User: The target is the MaoC-like domain-containing protein from Bhargavaea.

Target sequence: MTMQQLMIPVTVTSRQIEEYGHASGDLNPLHMDPEAAKKEGYRDQIVHGLLMMGICWSRITETLGQKPERLSAKFKDIVYPDEQLLLELEVSSDGEGTGSLTGPDGTVKVALEFGHKGGNP

Starting binder: QLTRKEAFKILKSLMKKNPKVAKKFKKKFEELEEFVEDEDGGVSPKEAKAFFRLFVKIQKADQFAKNKKNGTIDMPEDQLPIFDLMPLLIQQ

Here is the predicted structure of the unmutated complex.
Amino acid sequence: MTMQQLMIPVTVTSRQIEEYGHASGDLNPLHMDPEAAKKEGYRDQIVHGLLMMGICWSRITETLGQKPERLSAKFKDIVYPDEQLLLELEVSSDGEGTGSLTGPDGTVKVALEFGHKGGNP
Amino acid sequence: QLTRKEAFKILKSLMKKNPKVAKKFKKKFEELEEFVEDEDGGVSPKEAKAFFRLFVKIQKADQFAKNKKNGTIDMPEDQLPIFDLMPLLIQQ
């Protein structure tokens, strides 16, 4: 089993949060209103979990040339707009993989597990 | 490109996994069927918004019914293609 390691820069903008909130109907003030989020102790509005997952799925698909056939995301820390994140992937030749979305200080924000039918990414 | 049949299949699959969730969203699903073009084909941007909004509501209700915390989202093969709608909805 051969492991391939890939590193993909990711940034989520406040515009993407705004567009996603209105498109998805998830208008929770923690995502949509920076001042509401600050009142709750966050330093800025926070990225929706499903938005972050969809972005990761897109980047994995683009990078590997195949869509994952399953994806699990564990959210370990808050993602903020305009953070310079790094999506670090480890993919085996059978198409199973793990990922880590990390912040500039190395903090893991999201831990990912994914796979492909037939074993190749 | 996700088709209307594929999009409905995703929603049905998600609802099928939890009968209480299916009952809660039955009327909204039927309203979506009336809204969406009858002939199968690629989901339009207007339809994509309607499909994705309902998916998000059902997904959140399913996570609550399973007592899952906001810390984990699992997307199996029958749900993942919903992300094919995102380029129609947001700039990436």

Expert: All structures and effects described here are a model's predictions, plausible but not verified by experiment.

User: What does M75L/M86L do to the binder?

Expert: It ranks about the same, so the starting design remains the current lead. On the binder's strand, Leu75 still touches target Met53 but loses the backbone hydrogen bond to target Leu71. In helix 4, Leu86 keeps target Leu51 and Gly54 and adds Tyr20 and Ile55. Gains and losses may cancel.

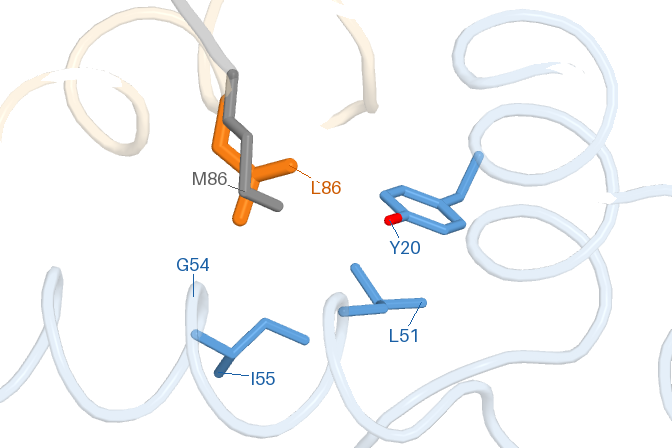
M86L beside target Tyr20, Leu51, Gly54 and Ile55, with the old side chain gray, the new one orange and the target blue. Only one of the repeated predictions is pictured each time, with dashes for its possible hydrogen bonds; a bond that most other predictions lack is treated as absent in the text.

User: And M86W/I90N?

Expert: The predicted effect is neutral. The larger Trp86 reaches target Tyr20, while polar Asn90, in the binder's tail, gives up isoleucine's packing against target Glu19 and Tyr20. One may compensate for the other.

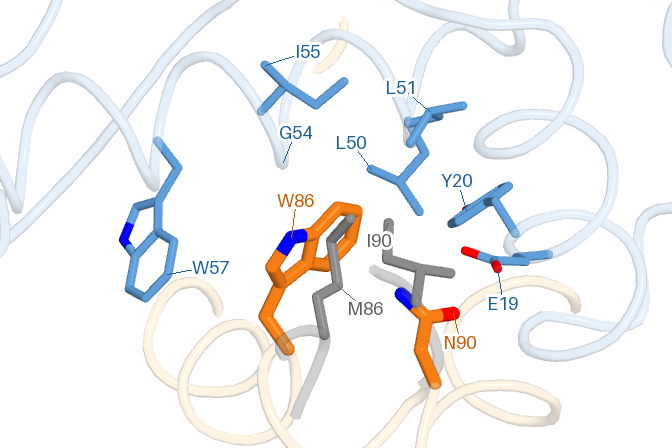
M86W/I90N near target Glu19, Tyr20, Leu51 and Gly54.

User: How does I73F/E77Y fare?

Expert: It ranks worse. Phe73 keeps the strand's contacts with target Leu50, Met53, Ala73 and Phe75. In the following loop, Tyr77 hydrogen-bonds to target Lys117 but loses the backbone bond to target Glu69. That loss might matter, though the first variant lost it without an overall cost.

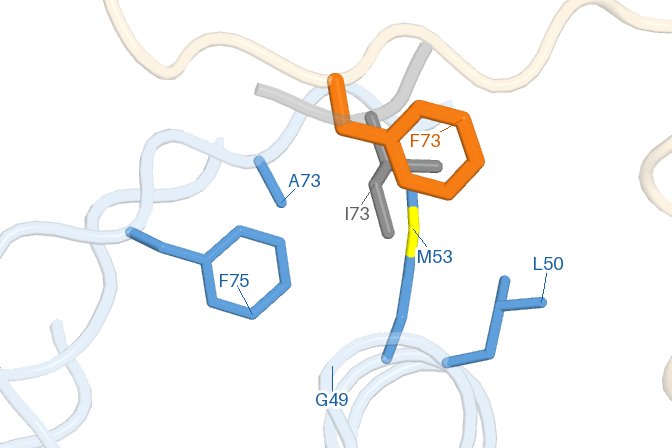
I73F among target Leu50, Met53, Ala73 and Phe75.

User: What about F55I/Q91H?

Expert: This variant is far inferior by the score. In helix 3, Ile55 no longer reaches target Leu50. His91 retains the tail's backbone bonds and adds contacts with target Arg15 and Glu19. Losing the aromatic ring, which may also support the binder's fold, is a plausible cause, but the mutations are not tested separately.

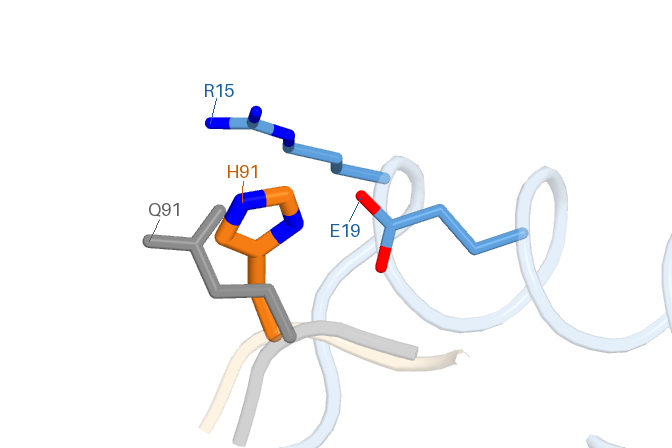
Q91H beside target Arg15 and Glu19.

User: What happens with F83W/M86F?

Expert: The predicted effect is negative. Trp83 covers the same target patch as phenylalanine (Leu50, Met53, Gly54 and Trp57), and Phe86 adds target Tyr20 and Ile55. However, binder Leu80 loses target Trp57, suggesting that the extra bulk shifts helix 4.

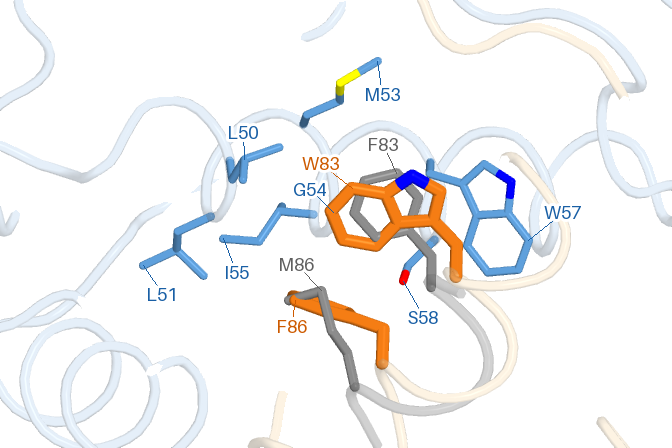
F83W/M86F against target Leu50, Met53, Gly54, Ile55 and Trp57.

User: And R53K/M75L?

Expert: The ranking is essentially unchanged. In helix 3, Arg53 hydrogen-bonds to the backbone of target His22 and Ala23, whereas Lys53 simply rests against target Ala23, Ser24 and Gly25. Those bonds appear dispensable. Leu75 keeps both of methionine's interactions this time.

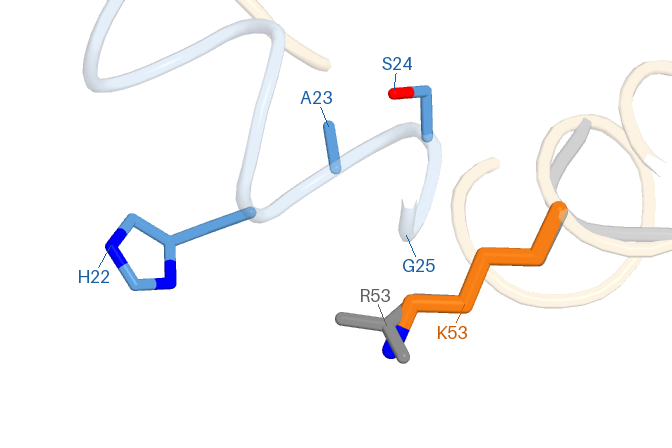
R53K near target His22, Ala23, Ser24 and Gly25.

User: What does D74N/Q92Y do?

Expert: Its computed effect is neutral. Asn74 preserves the strand's hydrogen bond to target Ser72, so that bond apparently needs no charge. At the binder's tip, Tyr92 replaces a glancing contact with packing on target Ile55 and Ser58 and a backbone bond to Gln16, without evident benefit.

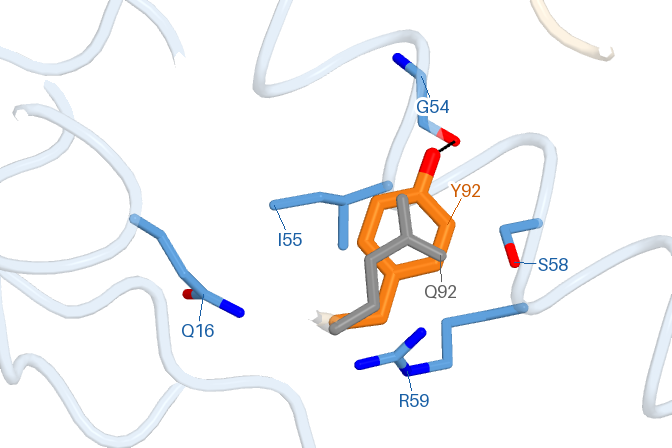
Q92Y beside target Gln16, Ile55 and Ser58.

User: How about M75E/L89I?

Expert: It ranks far worse. Ile89 touches target Ala23 just as leucine does. Glu75 puts a carboxylate against hydrophobic target Met53, and the backbone bonds to target Leu71 and Glu69 disappear. Since the first variant tolerates losing those bonds, the partly buried charge is the likelier problem.

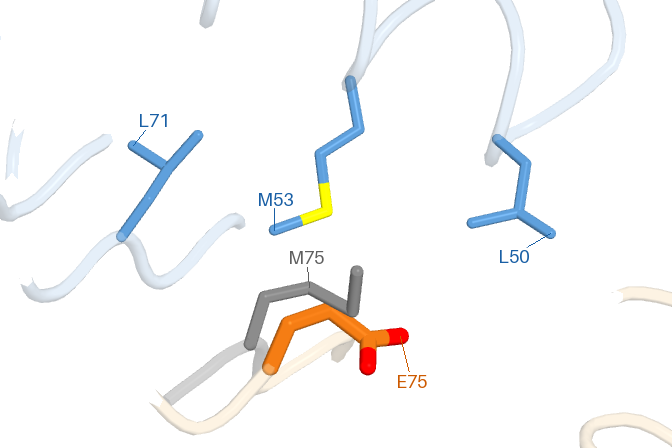
M75E near target Leu50, Met53 and Leu71.

User: And R53D/F83K?

Expert: This is computed to be strongly unfavorable, and the model cannot place the binder reliably. Lys83 would bring a charge to the hydrophobic patch that Phe83 covers, while Asp53 would bring a negative charge near target backbone carbonyls. Either could disrupt the interface.

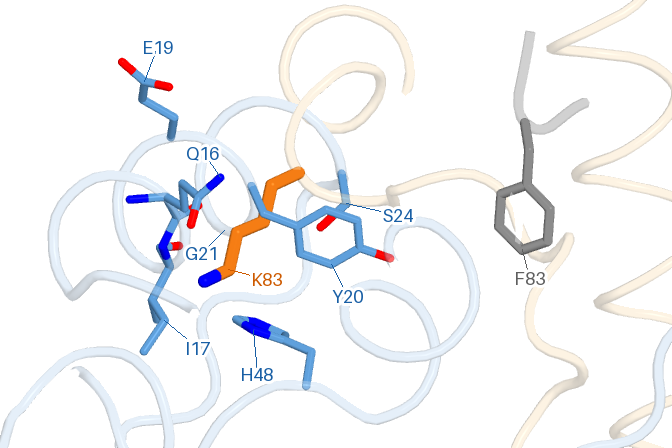
F83K overlaid on the earlier design's pose, with target Gln16, Glu19, Tyr20 and Ser24.

User: What about M75L/L80Y?

Expert: It is inferior by the score. Leu80, in helix 4, nestles between target Trp57 and the stretch from Pro68 to Leu71. Tyr80 hydrogen-bonds to the target Leu71 backbone but loses Pro68, Glu69 and Arg70, and the binder's strand loses its bond to target Ser72. M75L appears in neutral variants, so the ring is the likelier cause.

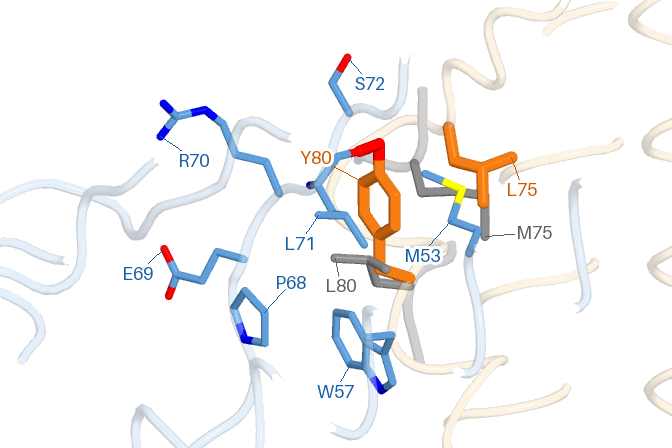
L80Y/M75L near target Met53, Trp57 and Leu71.

User: How does L80F/F83I fare?

Expert: The predicted effect is strongly negative, with no dependable binding arrangement to inspect. Both residues remain hydrophobic, but the ring and the branched chain trade places. This suggests that shape matters around target Trp57, as well as hydrophobicity.

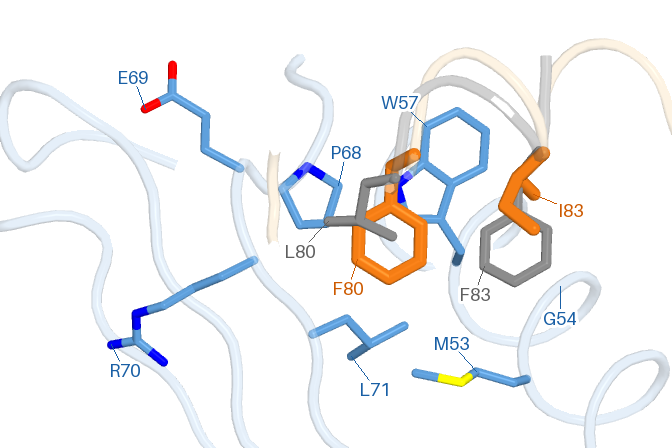
L80F/F83I overlaid on the earlier design's pose, with target Met53, Gly54, Trp57 and Leu71.

User: What does G71N/E77K do?

Expert: It ranks better and becomes the current lead. Asn71, just before the binder's strand, keeps glycine's backbone bond to target Phe75. Lys77 keeps the packing and backbone bond with target Glu69, but no longer sets one negative charge beside another. Relief of that repulsion is a reasonable explanation, although Asn71 may contribute.

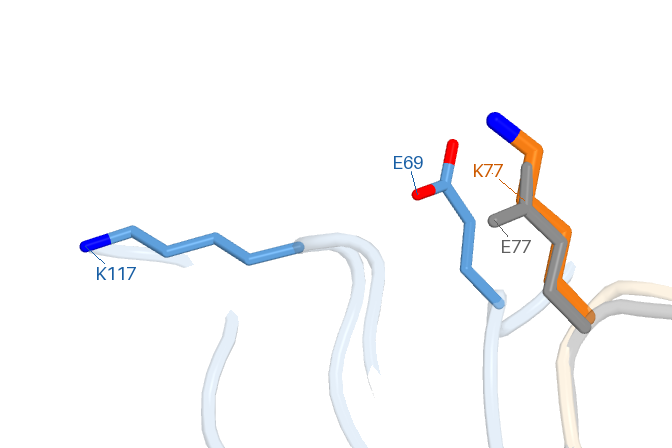
E77K with target Glu69 and Lys117.

User: And K60L/K77E on that lead?

Expert: The result is computed to be unfavorable. In helix 3, Leu60 gives up the salt bridge to target Asp26 and hardly reaches it, while Glu77 restores the repulsion with target Glu69. Both mutations remove a lysine beside a target acid, and their shares cannot be separated.

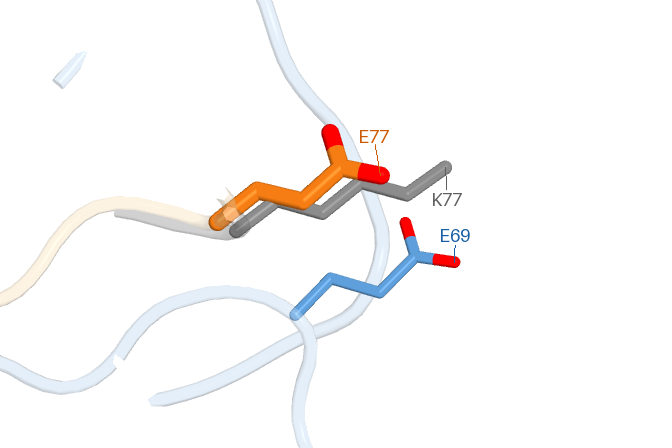
K77E beside target Glu69.

User: What about R53K/P76D?

Expert: This variant is superior by the score and takes over as the current lead. Lys53 trades arginine's hydrogen bonds for packing on target Ala23 and Ser24, and binder Val56 gains Ser24 too. At the strand's end, Asp76 only grazes target Glu69 and Arg70, much like proline. R53K appeared earlier in a neutral pair, which hints at a role for Asp76, but the contacts do not explain the gain.

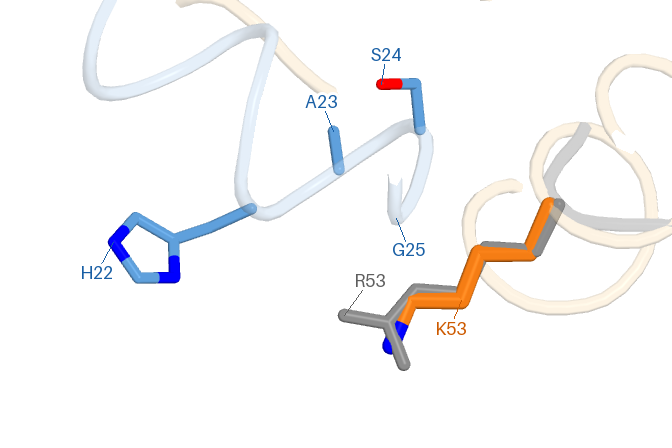
R53K with target His22, Ala23, Ser24 and Gly25.

User: How does E34S/D74E do?

Expert: It ranks level with the current lead, which stays. Position 34, in helix 2, has no lasting target contact with either residue. Glu74 touches target Ser72 without aspartate's hydrogen bond, suggesting that this bond contributes little.

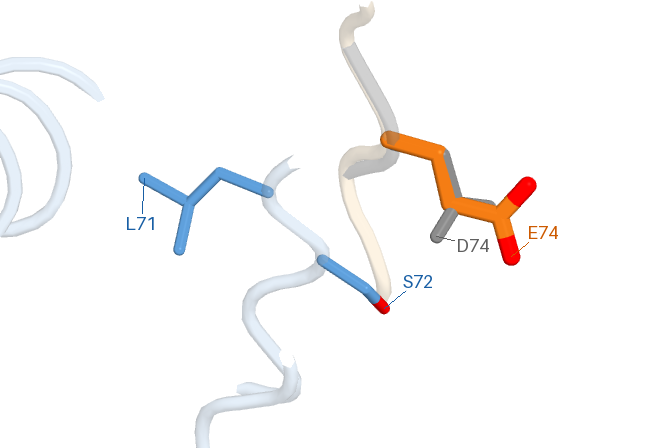
D74E near target Leu71 and Ser72.

User: And V56I/T72I?

Expert: The predicted effect is negligible. Ile56 extends from target Ser24 to Leu50, and Ile72, on the strand, makes fuller contact with target Lys74 than threonine does. Binder Phe83 loses Leu50, however, so packing may just be redistributed.

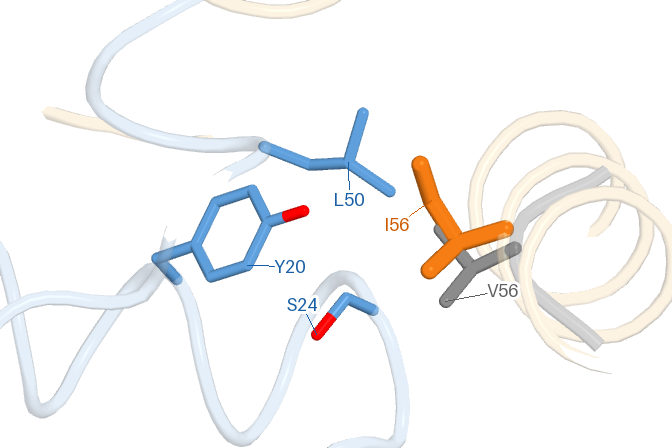
V56I among target Tyr20, Ser24 and Leu50.

User: What happens with T72V/L80H?

Expert: It ranks much worse. Val72 touches target Lys74, as isoleucine did without apparent harm. His80 hydrogen-bonds to target Trp57 and the Pro68 backbone but abandons Glu69, Arg70 and Leu71. These polar bonds seem a poor substitute for leucine's fit.

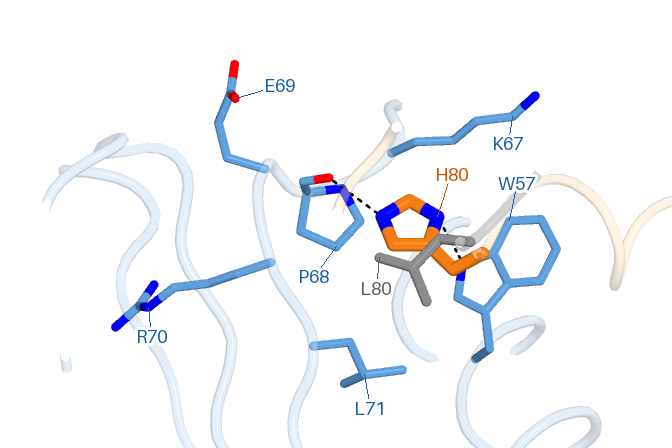
L80H between target Trp57 and the stretch from Lys67 to Leu71.

User: What about L80P/Q91D?

Expert: The predicted effect is strongly negative, and the binder's placement becomes uncertain. Proline would shorten the side chain facing target Trp57 and could distort helix 4. Asp91 would add a negative charge near target Glu19, where glutamine makes a backbone bond. Both explanations are tentative.

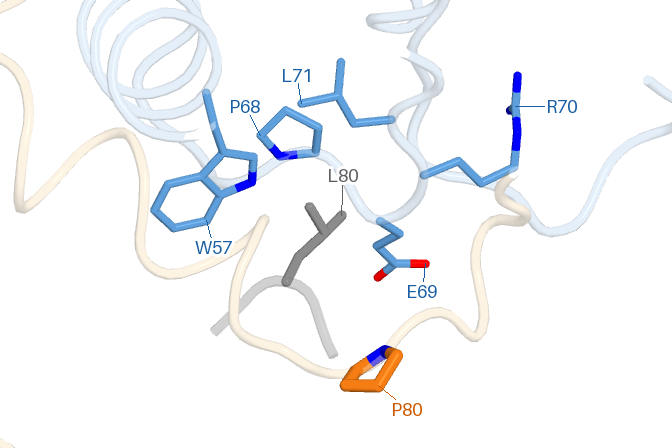
L80P overlaid on the earlier design's pose, with target Trp57 and Pro68 to Leu71.

User: And I73R/Q92R?

Expert: The score hardly changes, so the current lead stands. Arg73 keeps the backbone bond to target Ala73 and the packing on Met53 and Phe75, and also reaches Leu50. Its long aliphatic stem may stand in for isoleucine. Arg92 only brushes target Arg15 and Gln16.

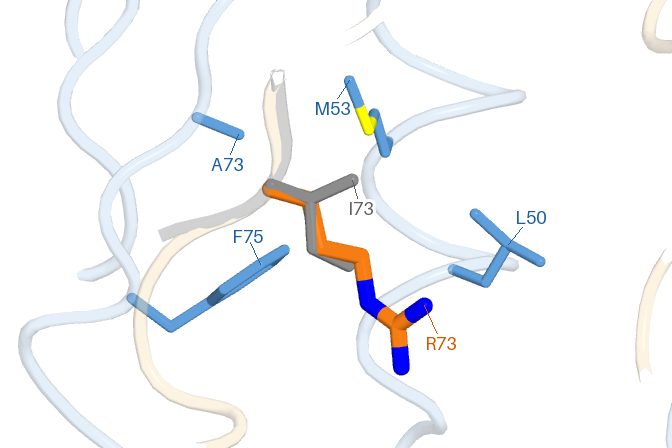
I73R among target Leu50, Met53, Ala73 and Phe75.

User: Which design is best overall?

Expert: It is the one carrying R53K/G71N/P76D/E77K, which ranks better than the start and has a confidently predicted interface.

Final binder: QLTRKEAFKILKSLMKKNPKVAKKFKKKFEELEEFVEDEDGGVSPKEAKAFFKLFVKIQKADQFAKNKKNNTIDMDKDQLPIFDLMPLLIQQ

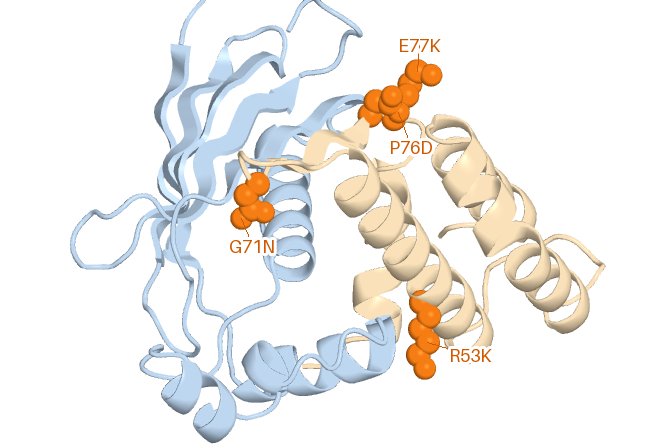
The final complex, with the target pale blue, the binder pale orange and the side chains that differ from the start as orange spheres.

User: What does this target want from a binder?

Expert: The predictions favor a well-fitted hydrophobic core, with binder Leu80 between target Trp57 and Leu71, Phe83 over target Leu50, Met53, Gly54 and Trp57, and methionine or leucine at binder position 75 against target Met53. Alongside it, binder residues 71, 73, 75 and 77 pair through their backbone with target Phe75, Ala73, Leu71 and Glu69. Binder Phe52 and Ile90 pack around target Tyr20.

At the edges, the favored design sets positive charges beside target acids, with Lys60 at Asp26 and Lys77 near Glu69, while binder Asp84 pairs with target Lys67. Binder positions 72, 74, 86 and 92 appear tolerant, but extra contacts there bring no clear gain.

The predictions argue against rings or proline at binder position 80, replacing Phe83, burying a charge at 75 and placing an acid at 77, and they suggest caution in replacing Phe55. Because every variant pairs two mutations, these preferences for single positions remain inferences.